Side-chain recognition of an AlpA family regulator by an antibody Fv

The target was an AlpA family transcriptional regulator from Enterobacterales.

Target sequence: MPKTRSDLTEDSLIDLKYITNDSGFTAKYFYSLIKRGEFPIPIKLGRSSRWLLKDYSEWKARHIGRRDSRQRLK

Starting Fv (VH and VL, each numbered sequentially): VH: QVQLVQSGAEVKKPGASVKVSCKASGYTFTDYIINWVRQAPGQGLEWMGEIFIKLDLTYYDEKFQGRVTMTRDTSISTAYMELSRLRSDDTAVYYCARDTVEEDDPDNYWGQGTTVTVSS VL: DIQMTQSPSFLSASVGDRVTITCRASQSVKSNLAWYQQKPEKAPKRLIYKASNLDSGVPSRFSGSGSGTEFTLTISSLQPEDFATYYCQQEKDLPSTFGQGTKLEIK

Computed backbone of the complex, before any changes:
Amino acid sequence: MPKTRSDLTEDSLIDLKYITNDSGFTAKYFYSLIKRGEFPIPIKLGRSSRWLLKDYSEWKARHIGRRDSRQRLK
Amino acid sequence: QVQLVQSGAEVKKPGASVKVSCKASGYTFTDYIINWVRQAPGQGLEWMGEIFIKLDLTYYDEKFQGRVTMTRDTSISTAYMELSRLRSDDTAVYYCARDTVEEDDPDNYWGQGTTVTVSS
Amino acid sequence: DIQMTQSPSFLSASVGDRVTITCRASQSVKSNLAWYQQKPEKAPKRLIYKASNLDSGVPSRFSGSGSGTEFTLTISSLQPEDFATYYCQQEKDLPSTFGQGTKLEIK
């Protein structure tokens, strides 16, 4: 679960709320990406769904960084 | 025809658990999200959480603090919401609702609701 | 969490009136807002998604507008079947919170 951003490491587990807040996109946007195989599949911890911060950051670097020069993500 | 049919009314004592079912028909169950929403008597709608059926991907409102579990059985197109350690203020009608991952889907479907009464 | 505040909480109107209900978000939800109608002892029915898009089968007298933090639902000519409670819901952030509701009654 997220604390402050300065406390997180590559191995930190984050939830979908963190991802939507950080990216500015909705949960539905990320569900659609997962459905198409375009976003990392979460780790299940019991009934909770989590991601490694590292995997999310790599997704950002591949997808958001490449698109900055032509279109900003919303 | 898209349809969500929920299990029948439940009467529970404080401290017990309840598991509400939501049987889906008329669409590809795994392609959609199921939201769970409750409504206490005379009160507004309260979002509890959601499950993306295809990947069993869940998010729960923190106010249910480890008391709620959302699951599904794709072989019978049924979603479940289980709420444990029940309190009297959990008395409510519990709804399942289908939602899409697509940007433009002008169709929204709700189950008929399941009344859960928690009393001593 | 994003809080949604509706106004008014209660509204009395006559058949044929133009009715406007407002929903304010505690922070921007962009256009990620839905409007619901609920009649007594019935499940909610979505009217509007993405702030301004009409759900299938919803009469054209209903319309939605707004973006960011302020949204309106308008009924251009109130009909007898429109007396209900109306809720907004934001879908921008988790949890996906509802407004407290606006009860619309016949005058």
């Amino acid at each position: 679960m997220p604390k402050t951003r300065s406390d997180l490491t590559e191995d930190s587990l984050i939830d979908l709320k963190y991802i939507t807040n950080d990216s500015g996109f909705t949960a539905k946007y990320f569900y659609s990406l997962i459905k198409r195989g375009e976003f990392p599949i979460p780790i299940k911890l019991g009934r909770s769904s989590r991601w490694l911060l590292k995997d999310y950051s790599e997704w950002k670097a591949r997808h958001i960084g490449r698109r900055d020069s032509r279109q900003r993500l919303k | 025809q898209v349809q969500l049919v929920q299990s029948g009314a439940e009467v529970k004592k404080p401290g017990a658990s309840v598991k509400v079912s939501c049987k889906a028909s008329g669409y590809t169950f795994t392609d959609y999200i199921i939201n769970w929403v409750r409504q206490a008597p005379g009160q507004g709608l309260e979002w509890m959480g959601e499950i993306f059926i295809k990947l069993d991907l869940t998010y729960y409102d923190e106010k249910f603090q480890g008391r709620v579990t959302m699951t599904r059985d794709t072989s019978i197109s049924t979603a479940y919401m289980e709420l444990s350690r029940l309190r009297s203020d959990d008395t409510a009608v519990y709804y399942c609702a289908r939602d899409t991952v697509e940007e433009d889907d002008p169709d929204n479907y709700w189950g008929q609701g399941t009344t859960v009464t928690v009393s001593s | 969490d994003i809080q949604m505040t509706q106004s008014p909480s209660f509204l009395s109107a006559s058949v044929g009136d133009r009715v406007t209900i407002t929903c304010r978000a505690s922070q921007s939800v962009k256009s990620n807002l839905a409007w619901y109608q609920q009649k007594p002892e019935k499940a909610p029915k979505r009217l509007i998604y993405k702030a301004s898009n009409l759900d299938s089968g919803v009469p054209s007298r209903f319309s939605g507008s707004g973006s960011g933090t302020e949204f309106t639902l308008t009924i251009s000519s109130l009909q007898p079947e429109d007396f209900a409670t109306y809720y907004c819901q934001q879908e921008k952030d988790l949890p996906s919170t509802f407004g407290q509701g606006t009860k619309l009654e016949i005058k």

All structures and changes in binding described here were predicted by computation, and none was measured.

Round 1. The starting Fv served as the first template. VH E102W replaced a CDR-H3 glutamate that formed a salt bridge with target K35. Predicted binding was reduced, and the mutation was dropped. The tryptophan only grazed K35, which paired with VH D31 instead. The new ion pair apparently did not make up for exchanging a well-placed charge for a largely unused aromatic ring.

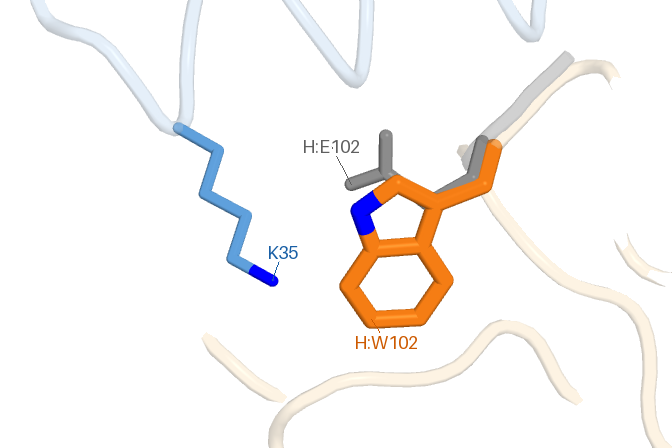
VH E102W near target K35, with the old side chain in gray, the new one in orange and the target in blue. These views use one predicted model apiece and draw its polar contacts as dashes; the discussion ignores those that don't recur across predictions.

Round 2. VL K92R altered a CDR-L3 lysine in marginal contact with target T20, G24, F25 and T26. Predicted binding was essentially unchanged, so the template kept lysine. Arginine lay against T26 and hydrogen-bonded to the G24 backbone, while VL K30 lost its own bond to that backbone. Gain and loss probably cancelled.

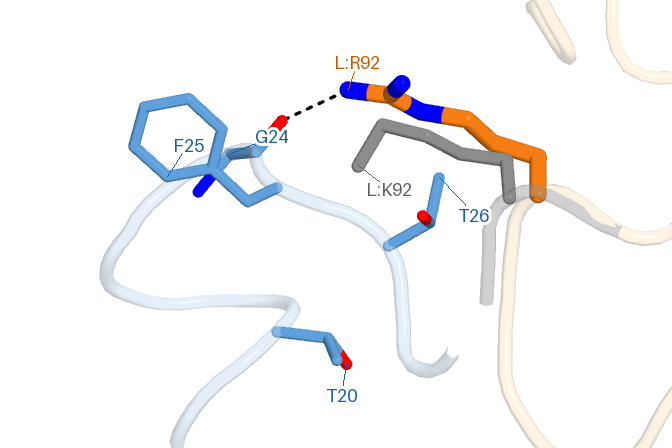
VL K92R with target T20, G24, F25 and T26.

Round 3. VH F52W enlarged a CDR-H2 ring that rested on target Y31. By the model, the variant was far less likely to bind, and it was set aside. It could not be placed reliably on the target, so its contacts were unknown. The fused rings of tryptophan may have been too large for the space beside Y31.

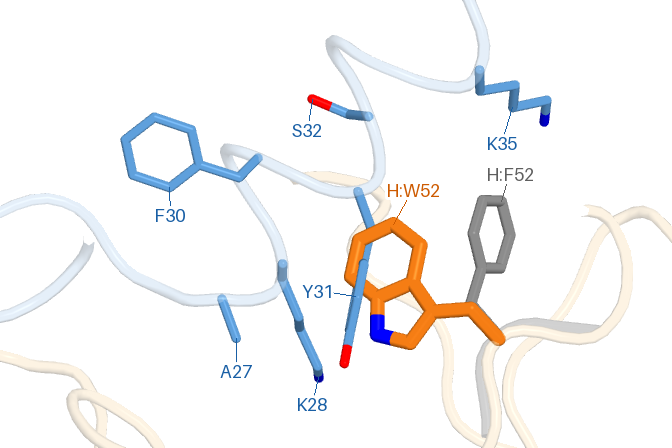
VH F52W laid onto the template's pose, near target K28, Y31, S32 and K35.

Round 4. VH L57V shortened a CDR-H2 leucine seated against target Y31, P42, S49 and W51. Predicted affinity increased, and the variant became the template. Valine kept the contacts with Y31, P42 and W51 but gave up the polar S49. Elsewhere, VH F52 now reached target K35, and VL K30 lost its bond to the target G24 backbone. The compact, branched side chain may have fitted this largely nonpolar patch better and let the loop settle.

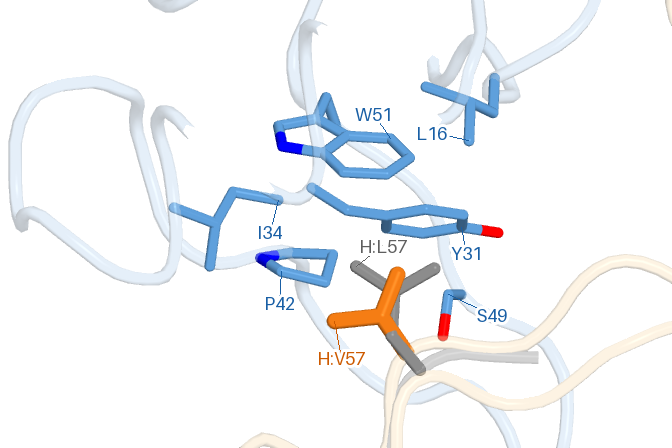
VH L57V among target Y31, P42, S49 and W51.

Round 5. VH D31W changed a CDR-H1 aspartate that only brushed target K35. Predicted affinity decreased, and aspartate was retained. The tryptophan did pack against K35, so the contacts alone did not explain the result. One possibility was that a negative charge near this lysine was worth more than the added surface.

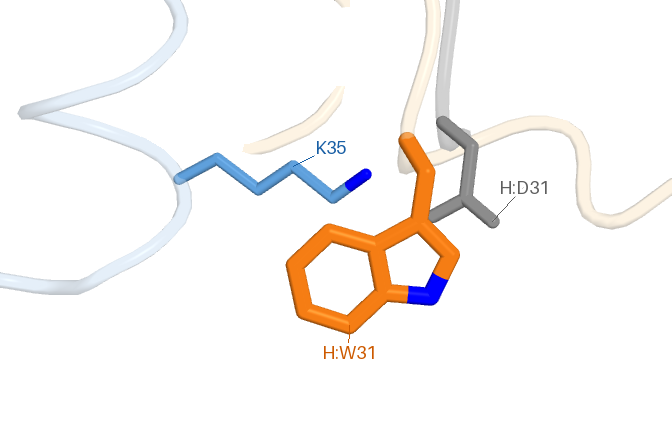
VH D31W beside target K35.

Round 6. VH T100W put a large aromatic group in place of a CDR-H3 threonine that lightly touched target K28. Predicted binding was reduced, leaving the template as it was. Tryptophan made only glancing contact with target K28 and K35, so its bulk presumably burdened the loop while burying little of the target.

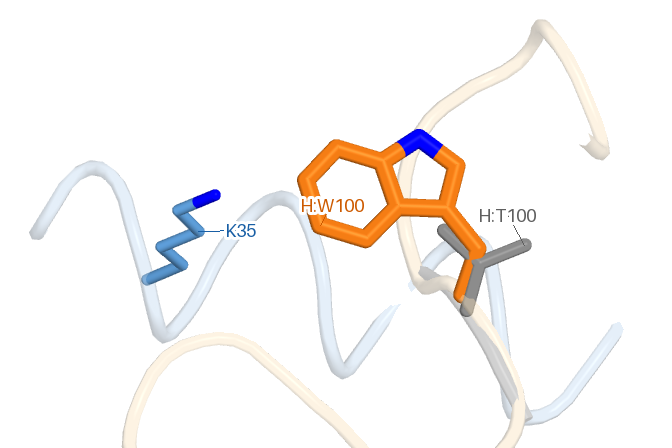
VH T100W with target K35.

Round 7. VH L55A and VH D105S were made together. The leucine, in CDR-H2, leaned on target I34, whereas the aspartate, in CDR-H3, had no persistent contact with the target. Predicted binding improved, and both mutations entered the template. Alanine scarcely reached I34 and serine stayed clear of the target, but VH E103 came to rest against target K28. Either loop may have adjusted favorably, and the gain could not be assigned to one mutation.

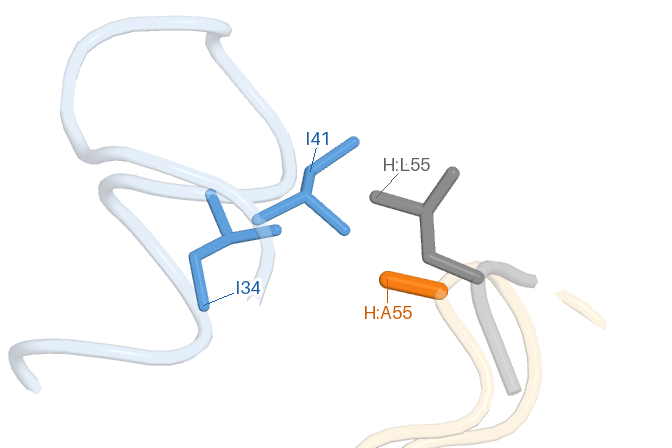
VH L55A near target I34 and I41.

Round 8. VH Y59R was combined with VL E91T. The tyrosine lay along target K17, and the glutamate sat at the fringe of target T26 and K28. Predicted affinity decreased sharply, and neither mutation was kept. No dependable model of the complex emerged. Adding a positive charge and removing a negative one near target lysines could each have been unfavorable, but their effects were not separated.

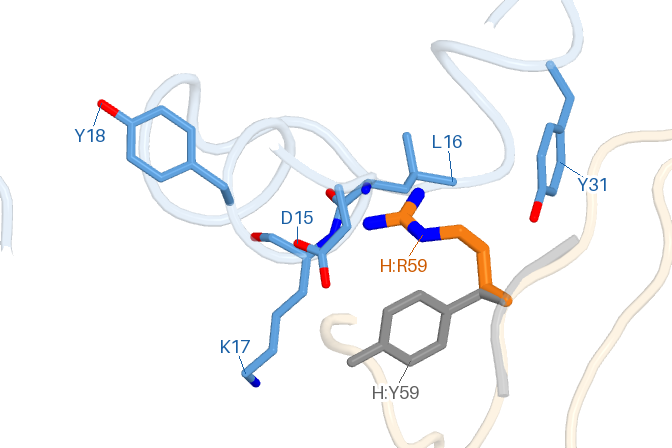
VH Y59R superposed on the template's pose, with target D15, L16, K17 and Y18.

Round 9. VH T100W was made again, now on the template carrying VH A55 and S105, where the threonine still just touched target K28. The model rated this variant much less likely to bind, and it was discarded. Its position on the target was uncertain. The penalty exceeded that in round 6, perhaps because the revised template left CDR-H3 less room for bulk.

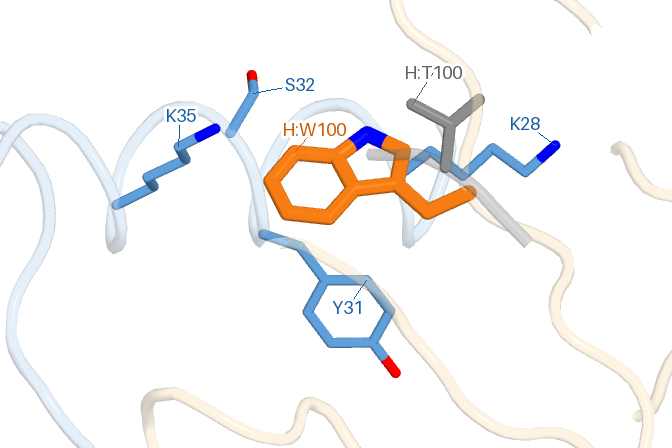
VH T100W laid onto the template's pose, with target K28, Y31, S32 and K35.

Round 10. VH Y59F removed the hydroxyl from the tyrosine that packed against target K17. Predicted binding stayed about the same, and tyrosine remained in the template. Phenylalanine made the same contact, suggesting that the ring, which can lie along a lysine's hydrocarbon stem, mattered more than the hydroxyl.

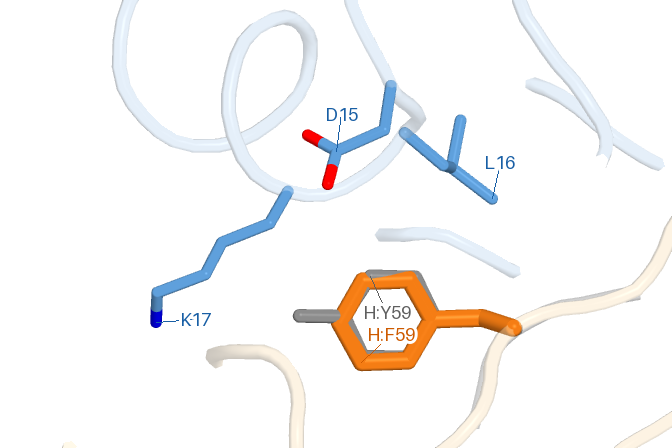
VH Y59F beside target D15, L16 and K17.

Round 11. VH T58S removed a methyl group from a CDR-H2 threonine that hydrogen-bonded to target K44 and S49, and also to S49 through its own backbone. Predicted binding was greatly reduced, so threonine stayed. The variant had no trustworthy bound arrangement. Since serine retains the hydroxyl, the hydrogen bonds did not explain the loss, although the smaller, freer side chain may have held the local geometry less well.

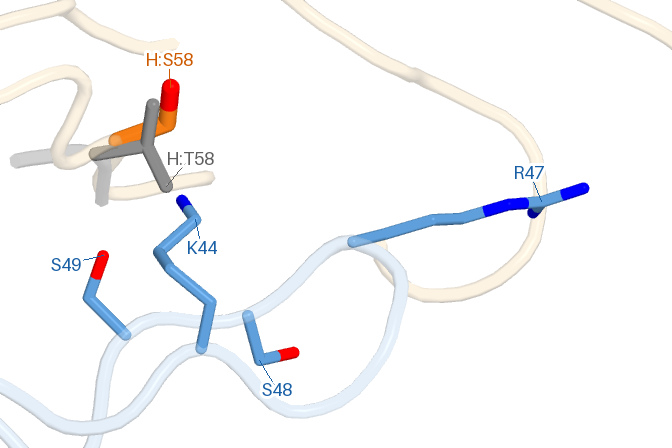
VH T58S overlaid on the template's pose, with target K44, R47, S48 and S49.

Round 12. VH F52I was paired with VH D99L. The phenylalanine contacted target Y31, I34 and K35, and the CDR-H3 aspartate formed a salt bridge with target K28. A large decrease in predicted affinity followed, and the pair was rejected. The model found no convincing way to seat this Fv. Loss of the flat ring, loss of the ion pair, or both could have been responsible.

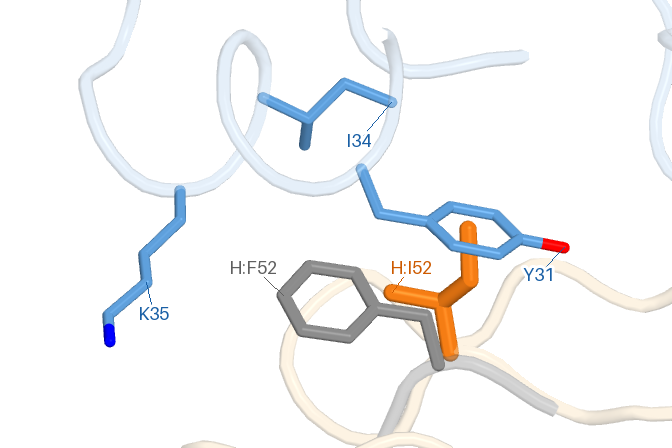
VH F52I laid onto the template's pose, near target Y31, I34 and K35.

Round 13. VH T100S trimmed the threonine that lay at the edge of target K28. Predicted binding improved, and serine was carried into the template. It too hardly touched K28, but VH I33 now packed against that lysine, and VH D56 against target K44. The benefit was probably indirect. Together with the tryptophan variants, it suggested that a small residue here let other parts of the interface close up.

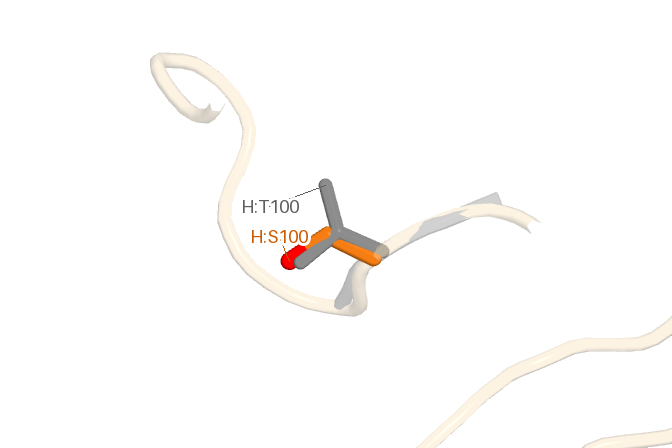
VH T100S, with no target residue near enough to be drawn.

Round 14. VH F52Y and VH V101I were introduced together. The phenylalanine touched target Y31, I34 and K35, and the valine touched target Y31 and S32. Predicted binding was about unchanged, and neither was adopted. Tyrosine kept only Y31, whereas isoleucine held the valine's contacts, reached K35 and hydrogen-bonded through its backbone to S32. VH D31 went from packing against K35 to a salt bridge with it, VH D56 traded packing against target K44 for a salt bridge with target R47, and the VH M70 backbone bonded to R47. Contacts seemed to have been redistributed without net gain.

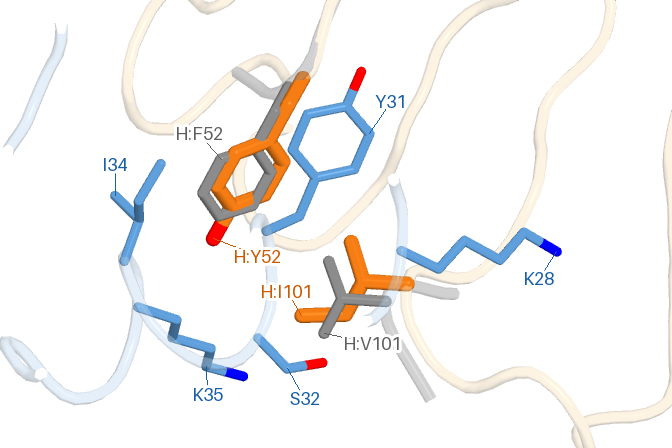
VH V101I and VH F52Y with target Y31, S32, I34 and K35.

Round 15. VH D56Y replaced an aspartate that lay against target K44 and hydrogen-bonded to it through its own backbone. There was no clear change in predicted affinity, and the template stood. Tyrosine preserved both interactions, although VH K54 lost contact with target K35. The tolerance was plausible because a backbone bond requires no particular side chain.

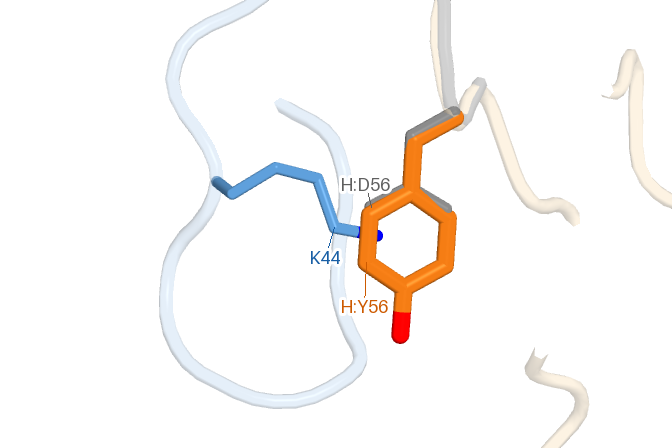
VH D56Y beside target K44.

Round 16. VH T58E placed a charge where threonine hydrogen-bonded to target K44, S49 and the R47 backbone. By the model, the variant was about as likely to bind as the template, which was retained. Glutamate formed a salt bridge with K44, touched target S48 and bonded to the side chain and backbone of S49. VH D56 exchanged its packing against K44 for a salt bridge with R47, which VH M70 and T71 also engaged, while VL D93 lost its salt bridge with target K17. Unlike serine, glutamate apparently supplied an alternative polar network of similar worth.

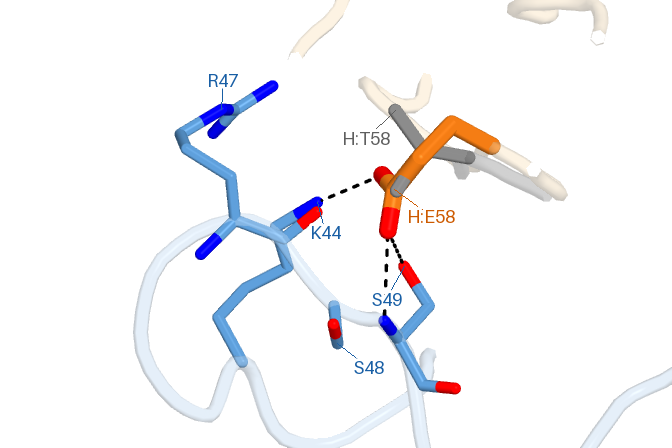
VH T58E among target K44, R47, S48 and S49.

The best design of the series was the template from round 13, carrying VH L55A, L57V, T100S and D105S. Its predicted binding was greatly improved over the starting Fv, and its interface was modelled with confidence.

Final sequence: VH: QVQLVQSGAEVKKPGASVKVSCKASGYTFTDYIINWVRQAPGQGLEWMGEIFIKADVTYYDEKFQGRVTMTRDTSISTAYMELSRLRSDDTAVYYCARDSVEEDSPDNYWGQGTTVTVSS VL: DIQMTQSPSFLSASVGDRVTITCRASQSVKSNLAWYQQKPEKAPKRLIYKASNLDSGVPSRFSGSGSGTEFTLTISSLQPEDFATYYCQQEKDLPSTFGQGTKLEIK

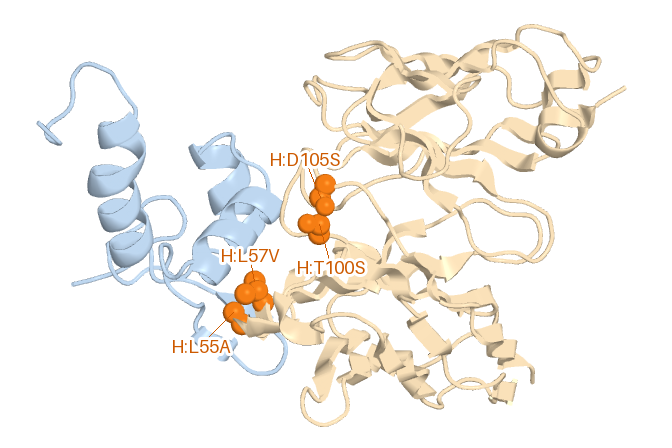
The final complex, with the target in pale blue, the Fv in pale orange and side chains differing from the start as orange spheres.

The predictions favored a binder that surrounded target Y31 with closely fitted side chains and met nearby lysines with acids. VH I33, E50, F52, V57 and V101 enclosed Y31, with a single aromatic ring suiting position 52 and valine preferred to leucine at 57. VH D99 and VL E91 paired with target K28, and VL D93 with target K17. That lysine also lay against VL L94 and an aromatic ring at VH 59, where tyrosine and phenylalanine served about equally. Along target K44 to S49, the model favored a backbone bond from VH 56 and polar contacts from threonine or glutamate at VH 58.

Small residues were favored at VH 100 and, as a pair, at VH 55 and 105. The changes to avoid, by these predictions, were tryptophan at VH 31, 52, 100 or 102, serine at VH 58, and the paired mutations that removed an aromatic ring along with an acid near target K28.